Designing an antibody Fv against a Brevibacillus maturase

This site poses a mixed chemical problem. Its strands and loop set charged arginines and glutamates among valines and aromatic rings, beside a largely polar stretch of helix. A binder must cover the greasy patches without burying charges unpartnered. All structures and binding outcomes here are computed predictions, and none comes from an assay.

Target maturase, possibly a single domain: MERDGQAAKGEQELLRLYILFGLLFRAVMADWERMRQVPLKLSYHWLFEELSRWAERQHHRLRRHLRQRGCVLLSARREQGVYVVQYRLRGYVREAVYFIEVLRAECQELVRLWIMQQHVLRQDPGAMGPERHARQIGREEEGEKAT

Starting design: VH: QVQLQQSDAELVKPGASVKISCKASGYTFANDQMHWVKQKPEQGLEWIGYIYPNVDYTKYNEKFKGKATLTADKSSSTAYMQLNSLTSEDSAVYFCKMIDFDYWGQGTTLTVSS VL: DIVMTQSQKFMSTSLGNRVSVTCKASQNINKYVAWFQQKPGQSPKTLIYSASTRYSGVPDRFTGSGSGTDFTLTINNVQSEDLAEYFCQQGYTIPLTFGGGTKLEIK

Structure prediction before any mutation:
């Protein structure tokens, strides 16, 4: 069997991302709740809804990957500037520990990446109007049926 | 390949302190737990605690709080265990161990004599 | 703290025989037990984790079984190099705790 060092590195990265998307989802939901209590001139409901759904989808996807590796999250807690995550892998209870400030910064980076993805996904392949967008949507549906 | 190399055996007097080292070579020092285990002849093994070097986080078996202090130097990939206020009950072989894989240090024999 | 009890401190057998080392947990620990072998003058070596999963490089004659509170390490076709002490460790919860050990003698 190949050394588990490579697998452990992969599991640590998957675990870190899983934690990040879980924290992002909760932060977005908390901020959304707070924003509803403030009189604002514009509605940001769509932003929070789409961002939270994306974070939740990634979180669930990563949970499935971790489960396939036999890695299961048990609990998480905050302790004096660190976030301590208890998990099980290869028969042992284990803990992973992160600086909260680093996790916060990384969550902010995830939001930036999400915005970049929205810009790319919404760009029209040419500088054409709605008819080209509608044709592209139709092509994707027809392509899946034809293949 | 992963190796854990511990410091040499120590002979010390009661009341002193000692610092045992465990140098890791190979993969994954900072982002994994380094555990410490005490073995006394005929009394078996006791888990002392672990350190997570990336953030200097430690967790101790309650029996060893105040007795053992775990530290790490990420730049040299070396974990340390300091034992304070030594008594004859601290005479034992001490191992460092990664929780994953079969990576045990060779053991450091501590003899506290008076 | 979870107490891991190995009721036999010593066991004696002949080459080629089958022996079983037992370990009892003071509470349900699911399958979260590991088995170690320690030969005289050496560091412990992992044999089994998660009750029955053999660690890489461990001969097939070593098998683990059990769940809940009662666990067994079985050594089939005992060889002379199996002269060692065997102990269990629970990985279910902190603090991690070990069984008292069972010394296997070959007569």
């Amino acid at each position: 069997m190949e050394r588990d060092g490579q697998a452990a590195k992969g599991e640590q990265e998957l675990l870190r991302l899983y934690i990040l998307f879980g924290l992002l989802f909760r932060a977005v939901m908390a901020d959304w709740e707070r924003m509803r209590q403030v009189p604002l001139k514009l509605s940001y409901h769509w932003l929070f809804e789409e961002l939270s759904r994306w974070a939740e989808r990634q979180h669930h996807r990563l949970r499935r990957h971790l489960r396939q590796r036999g890695c299961v999250l048990l609990s998480a807690r905050r302790e004096q500037g660190v976030y301590v995550v208890q998990y099980r892998l290869r028969g042992y209870v284990r803990e992973a520990v992160y600086f909260i400030e680093v996790l916060r910064a990384e969550c902010q980076e995830l939001v930036r990446l999400w915005i970049m993805q929205q810009h790319v996904l919404r760009q029209d392949p040419g500088a054409m109007g709605p008819e080209r967008h509608a044709r592209q949507i139709g092509r994707e549906e027809e392509g899946e049926k034809a293949t | 390949q992963v190796q854990l190399q511990q410091s040499d055996a120590e002979l010390v007097k009661p009341g002193a302190s000692v610092k045992i080292s465990c140098k890791a070579s190979g993969y994954t020092f900072a982002n994994d737990q380094m555990h410490w285990v005490k073995q006394k002849p005929e009394q078996g093994l006791e888990w002392i605690g672990y350190i997570y070097p990336n953030v200097d986080y430690t967790k101790y078996n309650e029996k060893f709080k105040g007795k053992a202090t775990l530290t790490a130097d990420k730049s040299s990939s070396t974990a340390y265990m300091q034992l304070n206020s030594l008594t004859s009950e601290d005479s034992a072989v001490y191992f460092c161990k990664m929780i994953d894989f079969d990576y045990w240090g060779q053991g450091t024999t501590l003899t506290v004599s008076s | 703290d979870i107490v891991m009890t190995q009721s036999q401190k010593f066991m004696s057998t002949s080459l080629g025989n089958r022996v079983s080392v037992t370990c009892k947990a003071s509470q349900n620990i699911n399958k979260y037990v590991a088995w170690f072998q320690q030969k005289p003058g050496q560091s412990p070596k992992t044999l089994i984790y998660s009750a029955s999963t053999r660690y890489s490089g461990v001969p097939d004659r070593f098998t683990g079984s059990g769940s809940g509170t009662d666990f067994t390490l079985t050594i089939n076709n005992v060889q002379s190099e199996d002269l060692a002490e065997y102990f269990c460790q629970q990985g279910y919860t902190i603090p991690l705790t070990f069984g008292g050990g069972t010394k296997l003698e070959i007569k």

H: and L: mark the binder's heavy and light chains, and unprefixed residues belong to the target. Numbering runs sequentially along each chain, not by an antibody scheme. Each variant is built on and compared with the baseline, the best design so far.

1. What is the effect of H:Tyr52→Pro/L:Ser56→Tyr on binding? H:Tyr52, in CDR-H2, packs against Ala96 and Val97, while L:Ser56, in CDR-L2, makes no steady contact. Prediction: negative, so the baseline stays. Proline reaches only Val97, the new tyrosine grazes Met1 and Glu2, and the H:Lys59 salt bridge to Glu95 disappears. These losses may outweigh new contacts elsewhere, though neither swap is isolated.

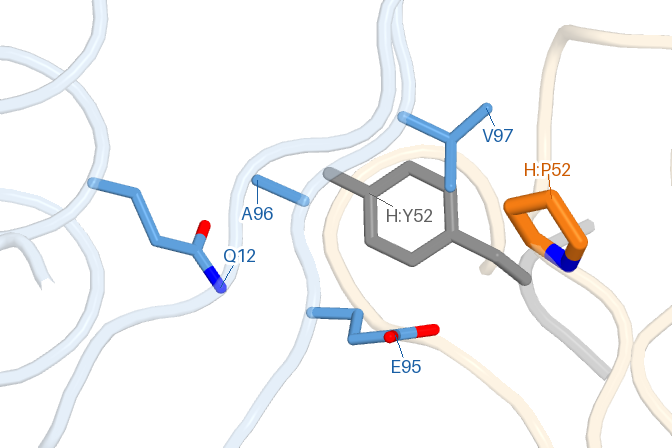
H:Tyr52→Pro near Glu95, Ala96 and Val97, with the old side chain gray, the new one orange and target residues blue. The close-ups each come from a single predicted structure, whose polar contacts are dashed; some don't hold up in repeat predictions, and the text doesn't count them.

2. Does the H:Val55→Thr variant bind more strongly? This CDR-H2 valine lies against Val97, Tyr98 and Phe99. Prediction: yes, it appears to, and it becomes the baseline. Threonine touches the same residues, so the contacts do not explain the gain. It keeps valine's branched shape and adds a hydroxyl, which may suit exposed strand backbone.

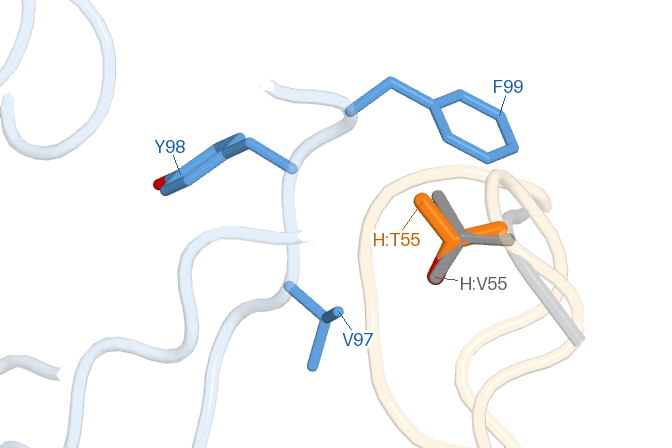
H:Val55→Thr beside Val97, Tyr98 and Phe99.

3. Does H:Gln33→Glu/L:Gly91→Ala impair binding? H:Gln33, in CDR-H1, touches Arg94 and Glu95 and hydrogen-bonds to the Glu95 backbone. L:Gly91, in CDR-L3, uses its backbone to bond with Arg88 and Val93. Prediction: no, binding improves, and both swaps carry forward. Those bonds persist, while glutamate adds a salt bridge to Arg94 and alanine's methyl meets Tyr92. Charge pairing, snugger packing or both could be responsible.

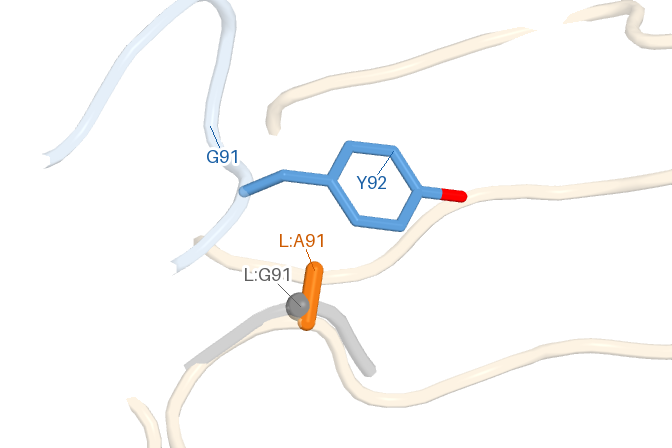
L:Gly91→Ala beside the target's Gly91 and Tyr92.

4. How does L:Tyr92→Phe/L:Leu96→Val affect binding? In CDR-L3, L:Tyr92 bonds to Arg88 through its backbone, and L:Leu96 brushes Tyr92 and Val93. Prediction: the effect is about neutral, and the baseline stays. Phenylalanine keeps the backbone bond, which needs no side-chain hydroxyl, while valine loses touch. Tyr92 loses H:Ile99 and L:Gln89 as partners but gains L:Tyr49, and H:Asp32 bonds to Gln12, so the changes may offset.

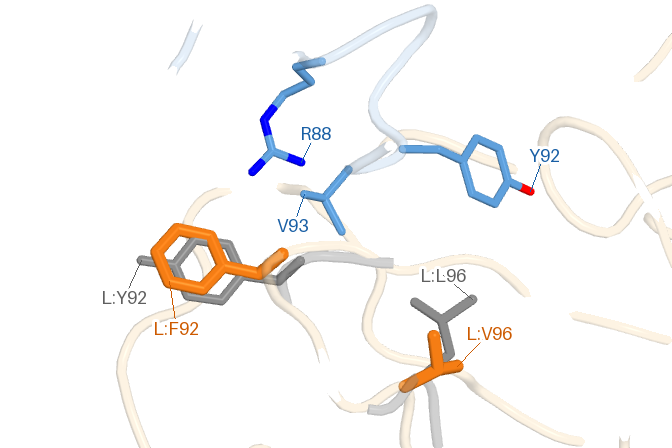
L:Tyr92→Phe/L:Leu96→Val near Arg88, Tyr92 and Val93.

5. Is binding stronger with L:Tyr49→Pro? This framework tyrosine rests against Arg90. Prediction: no, it appears far weaker, and the swap is dropped. The model cannot place the variant reliably. Proline removes a ring suited to arginine's flat charged group and may also distort the strand leading into CDR-L2.

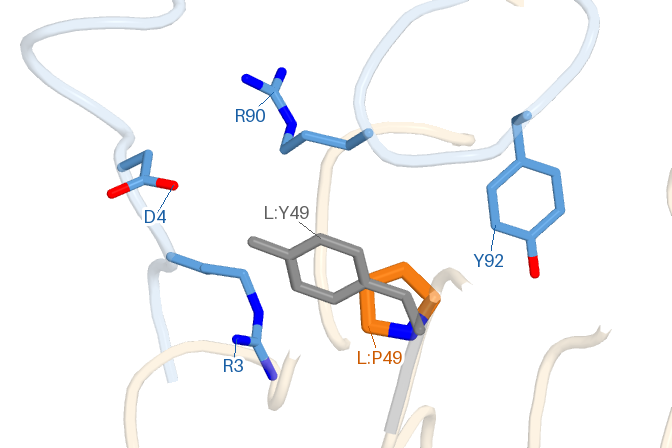
L:Tyr49→Pro laid onto the baseline's pose, near Arg3, Asp4, Arg90 and Tyr92.

6. Does L:Tyr49→Trp/L:Ala91→Tyr harm binding? L:Tyr49 contacts Arg90, and L:Ala91 sits against Tyr92 with backbone bonds to Arg88 and Val93. Prediction: yes, binding is severely impaired, and the baseline stands. No dependable pose emerges. Both swaps add bulk around the Arg90–Tyr92 turn, so crowding is plausible, but either could be the cause.

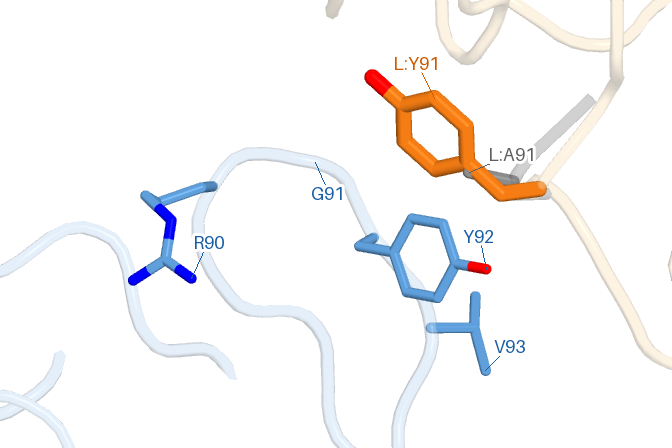
L:Ala91→Tyr near Arg90, Gly91, Tyr92 and Val93.

7. What does H:Tyr57→Ser/H:Tyr103→Glu do to binding? H:Tyr57, in CDR-H2, hydrogen-bonds to Glu79 and covers Val82, Val84 and Val97. H:Tyr103, in CDR-H3, only skims Glu2. Prediction: the effect is strongly negative, so neither swap is kept. The binding mode becomes uncertain. Serine is probably too short to cover the valines, though placing glutamate near Glu2 could also hurt.

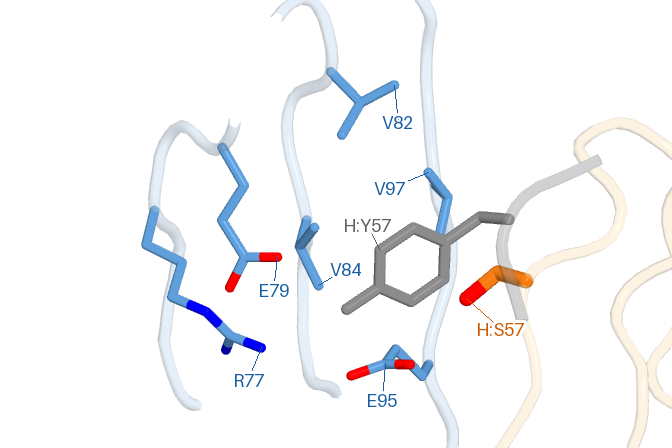
H:Tyr57→Ser near Glu79, Val82, Val84 and Val97.

8. Does the H:Asp102→Pro/L:Ala34→Tyr variant bind more tightly? H:Asp102, in CDR-H3, has no steady target partner, and L:Ala34, in CDR-L1, packs against Tyr92. Prediction: no, it appears much weaker, and the baseline holds. The model settles on no convincing complex. Tyrosine may fill the space that Tyr92 needs, or proline may reshape CDR-H3.

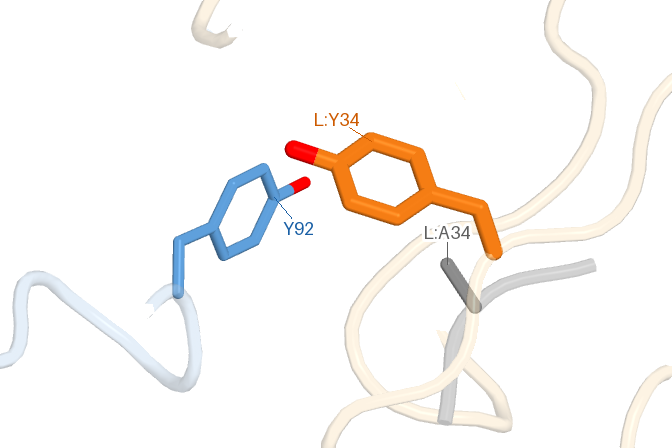
L:Ala34→Tyr beside the target's Tyr92.

9. Is binding impaired by H:Phe101→His/L:Tyr92→Phe? In this baseline, H:Phe101 of CDR-H3 leans on Arg3 and Arg90, and the L:Tyr92 backbone bonds to Arg88. Prediction: no, binding is left about intact, and the baseline is unchanged. Histidine makes no lasting contact, while the Arg88 bond again survives. This suggests that the H:Phe101 ring contributes little.

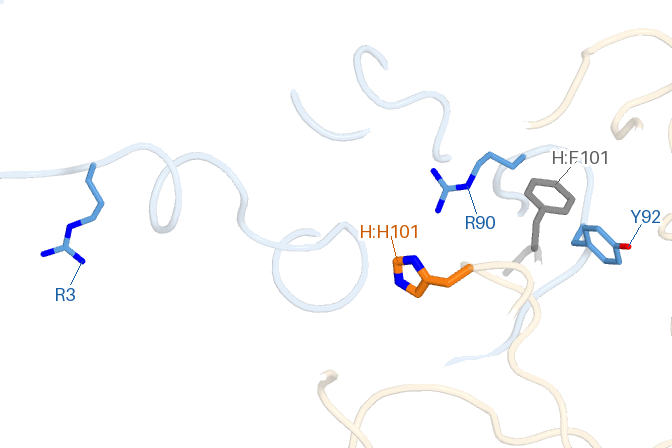
H:Phe101→His near Arg3, Arg90 and Tyr92.

10. What is the effect of H:Ile99→Pro? This CDR-H3 isoleucine packs against Tyr92 and Arg94. Prediction: roughly neutral, so the swap is not adopted. Proline keeps only Arg94, and L:Gln89 also stops packing against Tyr92. Some loosening around that ring seems tolerable, perhaps because its other neighbors remain.

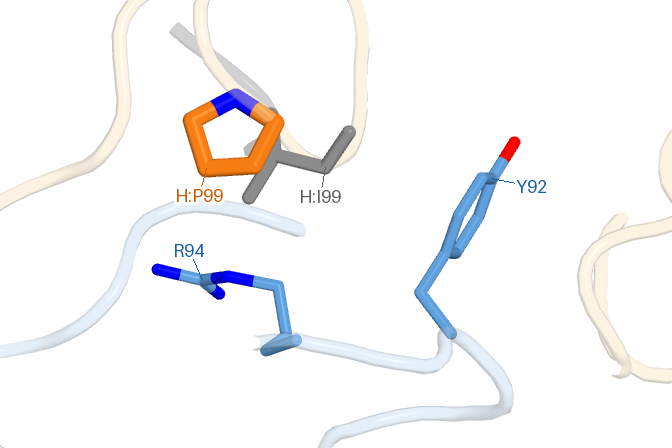
H:Ile99→Pro beside Tyr92 and Arg94.

11. Does H:Tyr52→Asp/L:Ser50→Ala strengthen binding? H:Tyr52 covers Ala96 and Val97, while L:Ser50, in CDR-L2, lightly touches Arg90 and Gly91. Prediction: no, binding appears far weaker, and both swaps are discarded. Aspartate contacts only Val97, and alanine just grazes Gly91. A short acid on a nonpolar patch near Glu95 is the likelier culprit, though the pairing leaves that unproven.

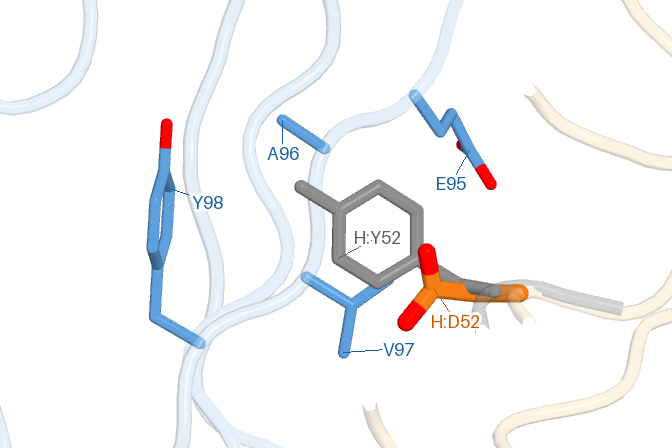
H:Tyr52→Asp near Glu95, Ala96, Val97 and Tyr98.

12. Does L:Tyr55→Ala/L:Thr93→Ser weaken binding? L:Tyr55, in CDR-L2, brushes Glu2 and Arg3, and L:Thr93, in CDR-L3, brushes Val93. Prediction: no, binding is essentially unchanged, as is the baseline. Alanine loses contact, while serine still skims Val93. Such glancing contacts probably supply little.

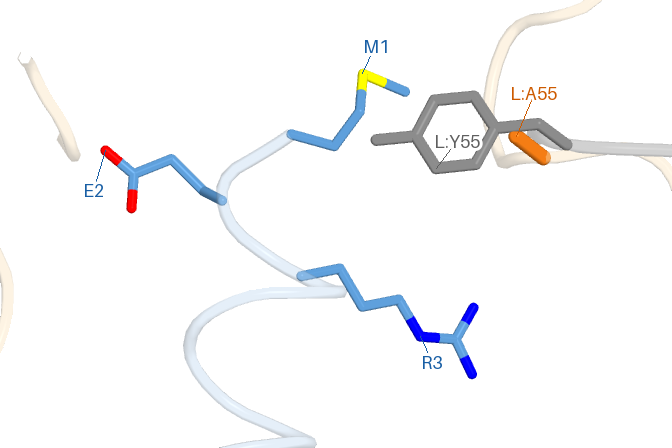
L:Tyr55→Ala near Met1, Glu2 and Arg3.

13. How does H:Asp32→Leu/H:Asn54→Leu change binding? H:Asp32, in CDR-H1, forms a salt bridge with Arg94, and H:Asn54, in CDR-H2, just reaches Phe99. Prediction: the effect is positive, making this the baseline. H:Leu32 trades the bridge for packing against Gln12, and H:Leu54 lightly touches Val97, Tyr98 and Phe99. H:Thr55 also gains Val82, and H:Tyr103 hydrogen-bonds to Asp4. Broader coverage may repay the lost bridge, since Arg94 has other acidic partners, but neither leucine can be credited alone.

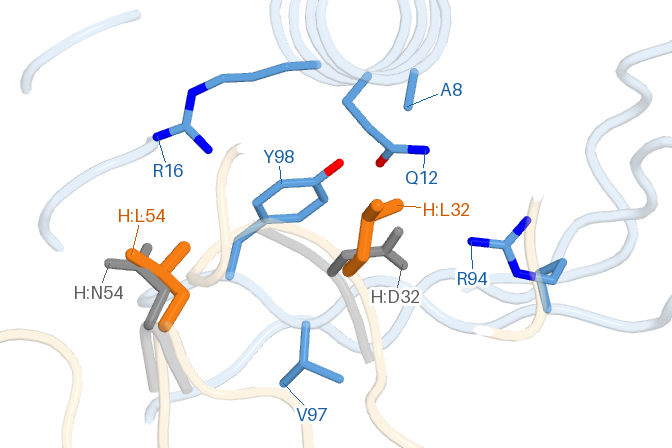
H:Asp32→Leu/H:Asn54→Leu near Gln12, Arg94, Val97 and Tyr98.

14. Does the H:Tyr52→Ile variant bind more strongly? The tyrosine still lies across Ala96 and Val97. Prediction: no, it appears far weaker, and the baseline remains. Isoleucine touches Glu95 and Val97, leaving Ala96 to H:Asn31. H:Thr55 loses its hydrogen bond to the Val97 backbone, and both it and H:Tyr57 leave Val82. Hydrophobicity alone seems insufficient, and the flat ring may help seat the whole loop.

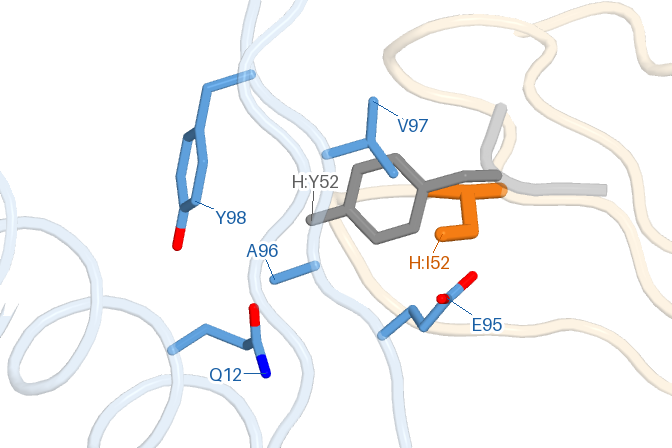
H:Tyr52→Ile near Glu95, Ala96, Val97 and Tyr98.

The best design is variant 13, which carries H:Asp32→Leu/H:Gln33→Glu/H:Asn54→Leu/H:Val55→Thr/L:Gly91→Ala. It has a confidently modelled interface and is predicted to bind far better than the start.

Final design: VH: QVQLQQSDAELVKPGASVKISCKASGYTFANLEMHWVKQKPEQGLEWIGYIYPLTDYTKYNEKFKGKATLTADKSSSTAYMQLNSLTSEDSAVYFCKMIDFDYWGQGTTLTVSS VL: DIVMTQSQKFMSTSLGNRVSVTCKASQNINKYVAWFQQKPGQSPKTLIYSASTRYSGVPDRFTGSGSGTDFTLTINNVQSEDLAEYFCQQAYTIPLTFGGGTKLEIK

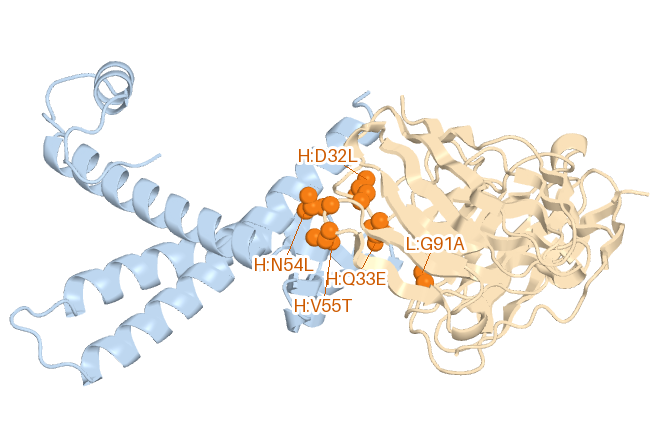
The whole final complex, with the target pale blue, the binder pale orange and side chains that differ from the start as orange spheres.

The predictions favor a binder that follows the target from Arg88 to Phe99 and matches its changing chemistry. On the nonpolar strand surface, they favor H:Tyr52 over Ala96 and Val97, H:Thr55 beside the Val97 backbone, and H:Tyr57 spanning the valines to reach Glu79. The charges are met by H:Glu33 and H:Asp100 at Arg94, H:Asp100 and the L:Tyr49 ring at Arg90, and H:Tyr50 and H:Lys59 at Glu95. Around Tyr92, small L:Ala34 and L:Ala91 appear to leave room, while CDR-L3 backbone bonds hold Arg88 and Val93. Leucines at H:32 and H:54 are favored as a pair.

The side chains at H:99, H:101, L:55, L:92, L:93 and L:96 tolerate the swaps tried. The predictions argue against replacing H:Tyr52 or putting proline at L:49 and, on the less certain evidence of paired swaps, against shortening H:Tyr57 or crowding the target's Tyr92 with large rings.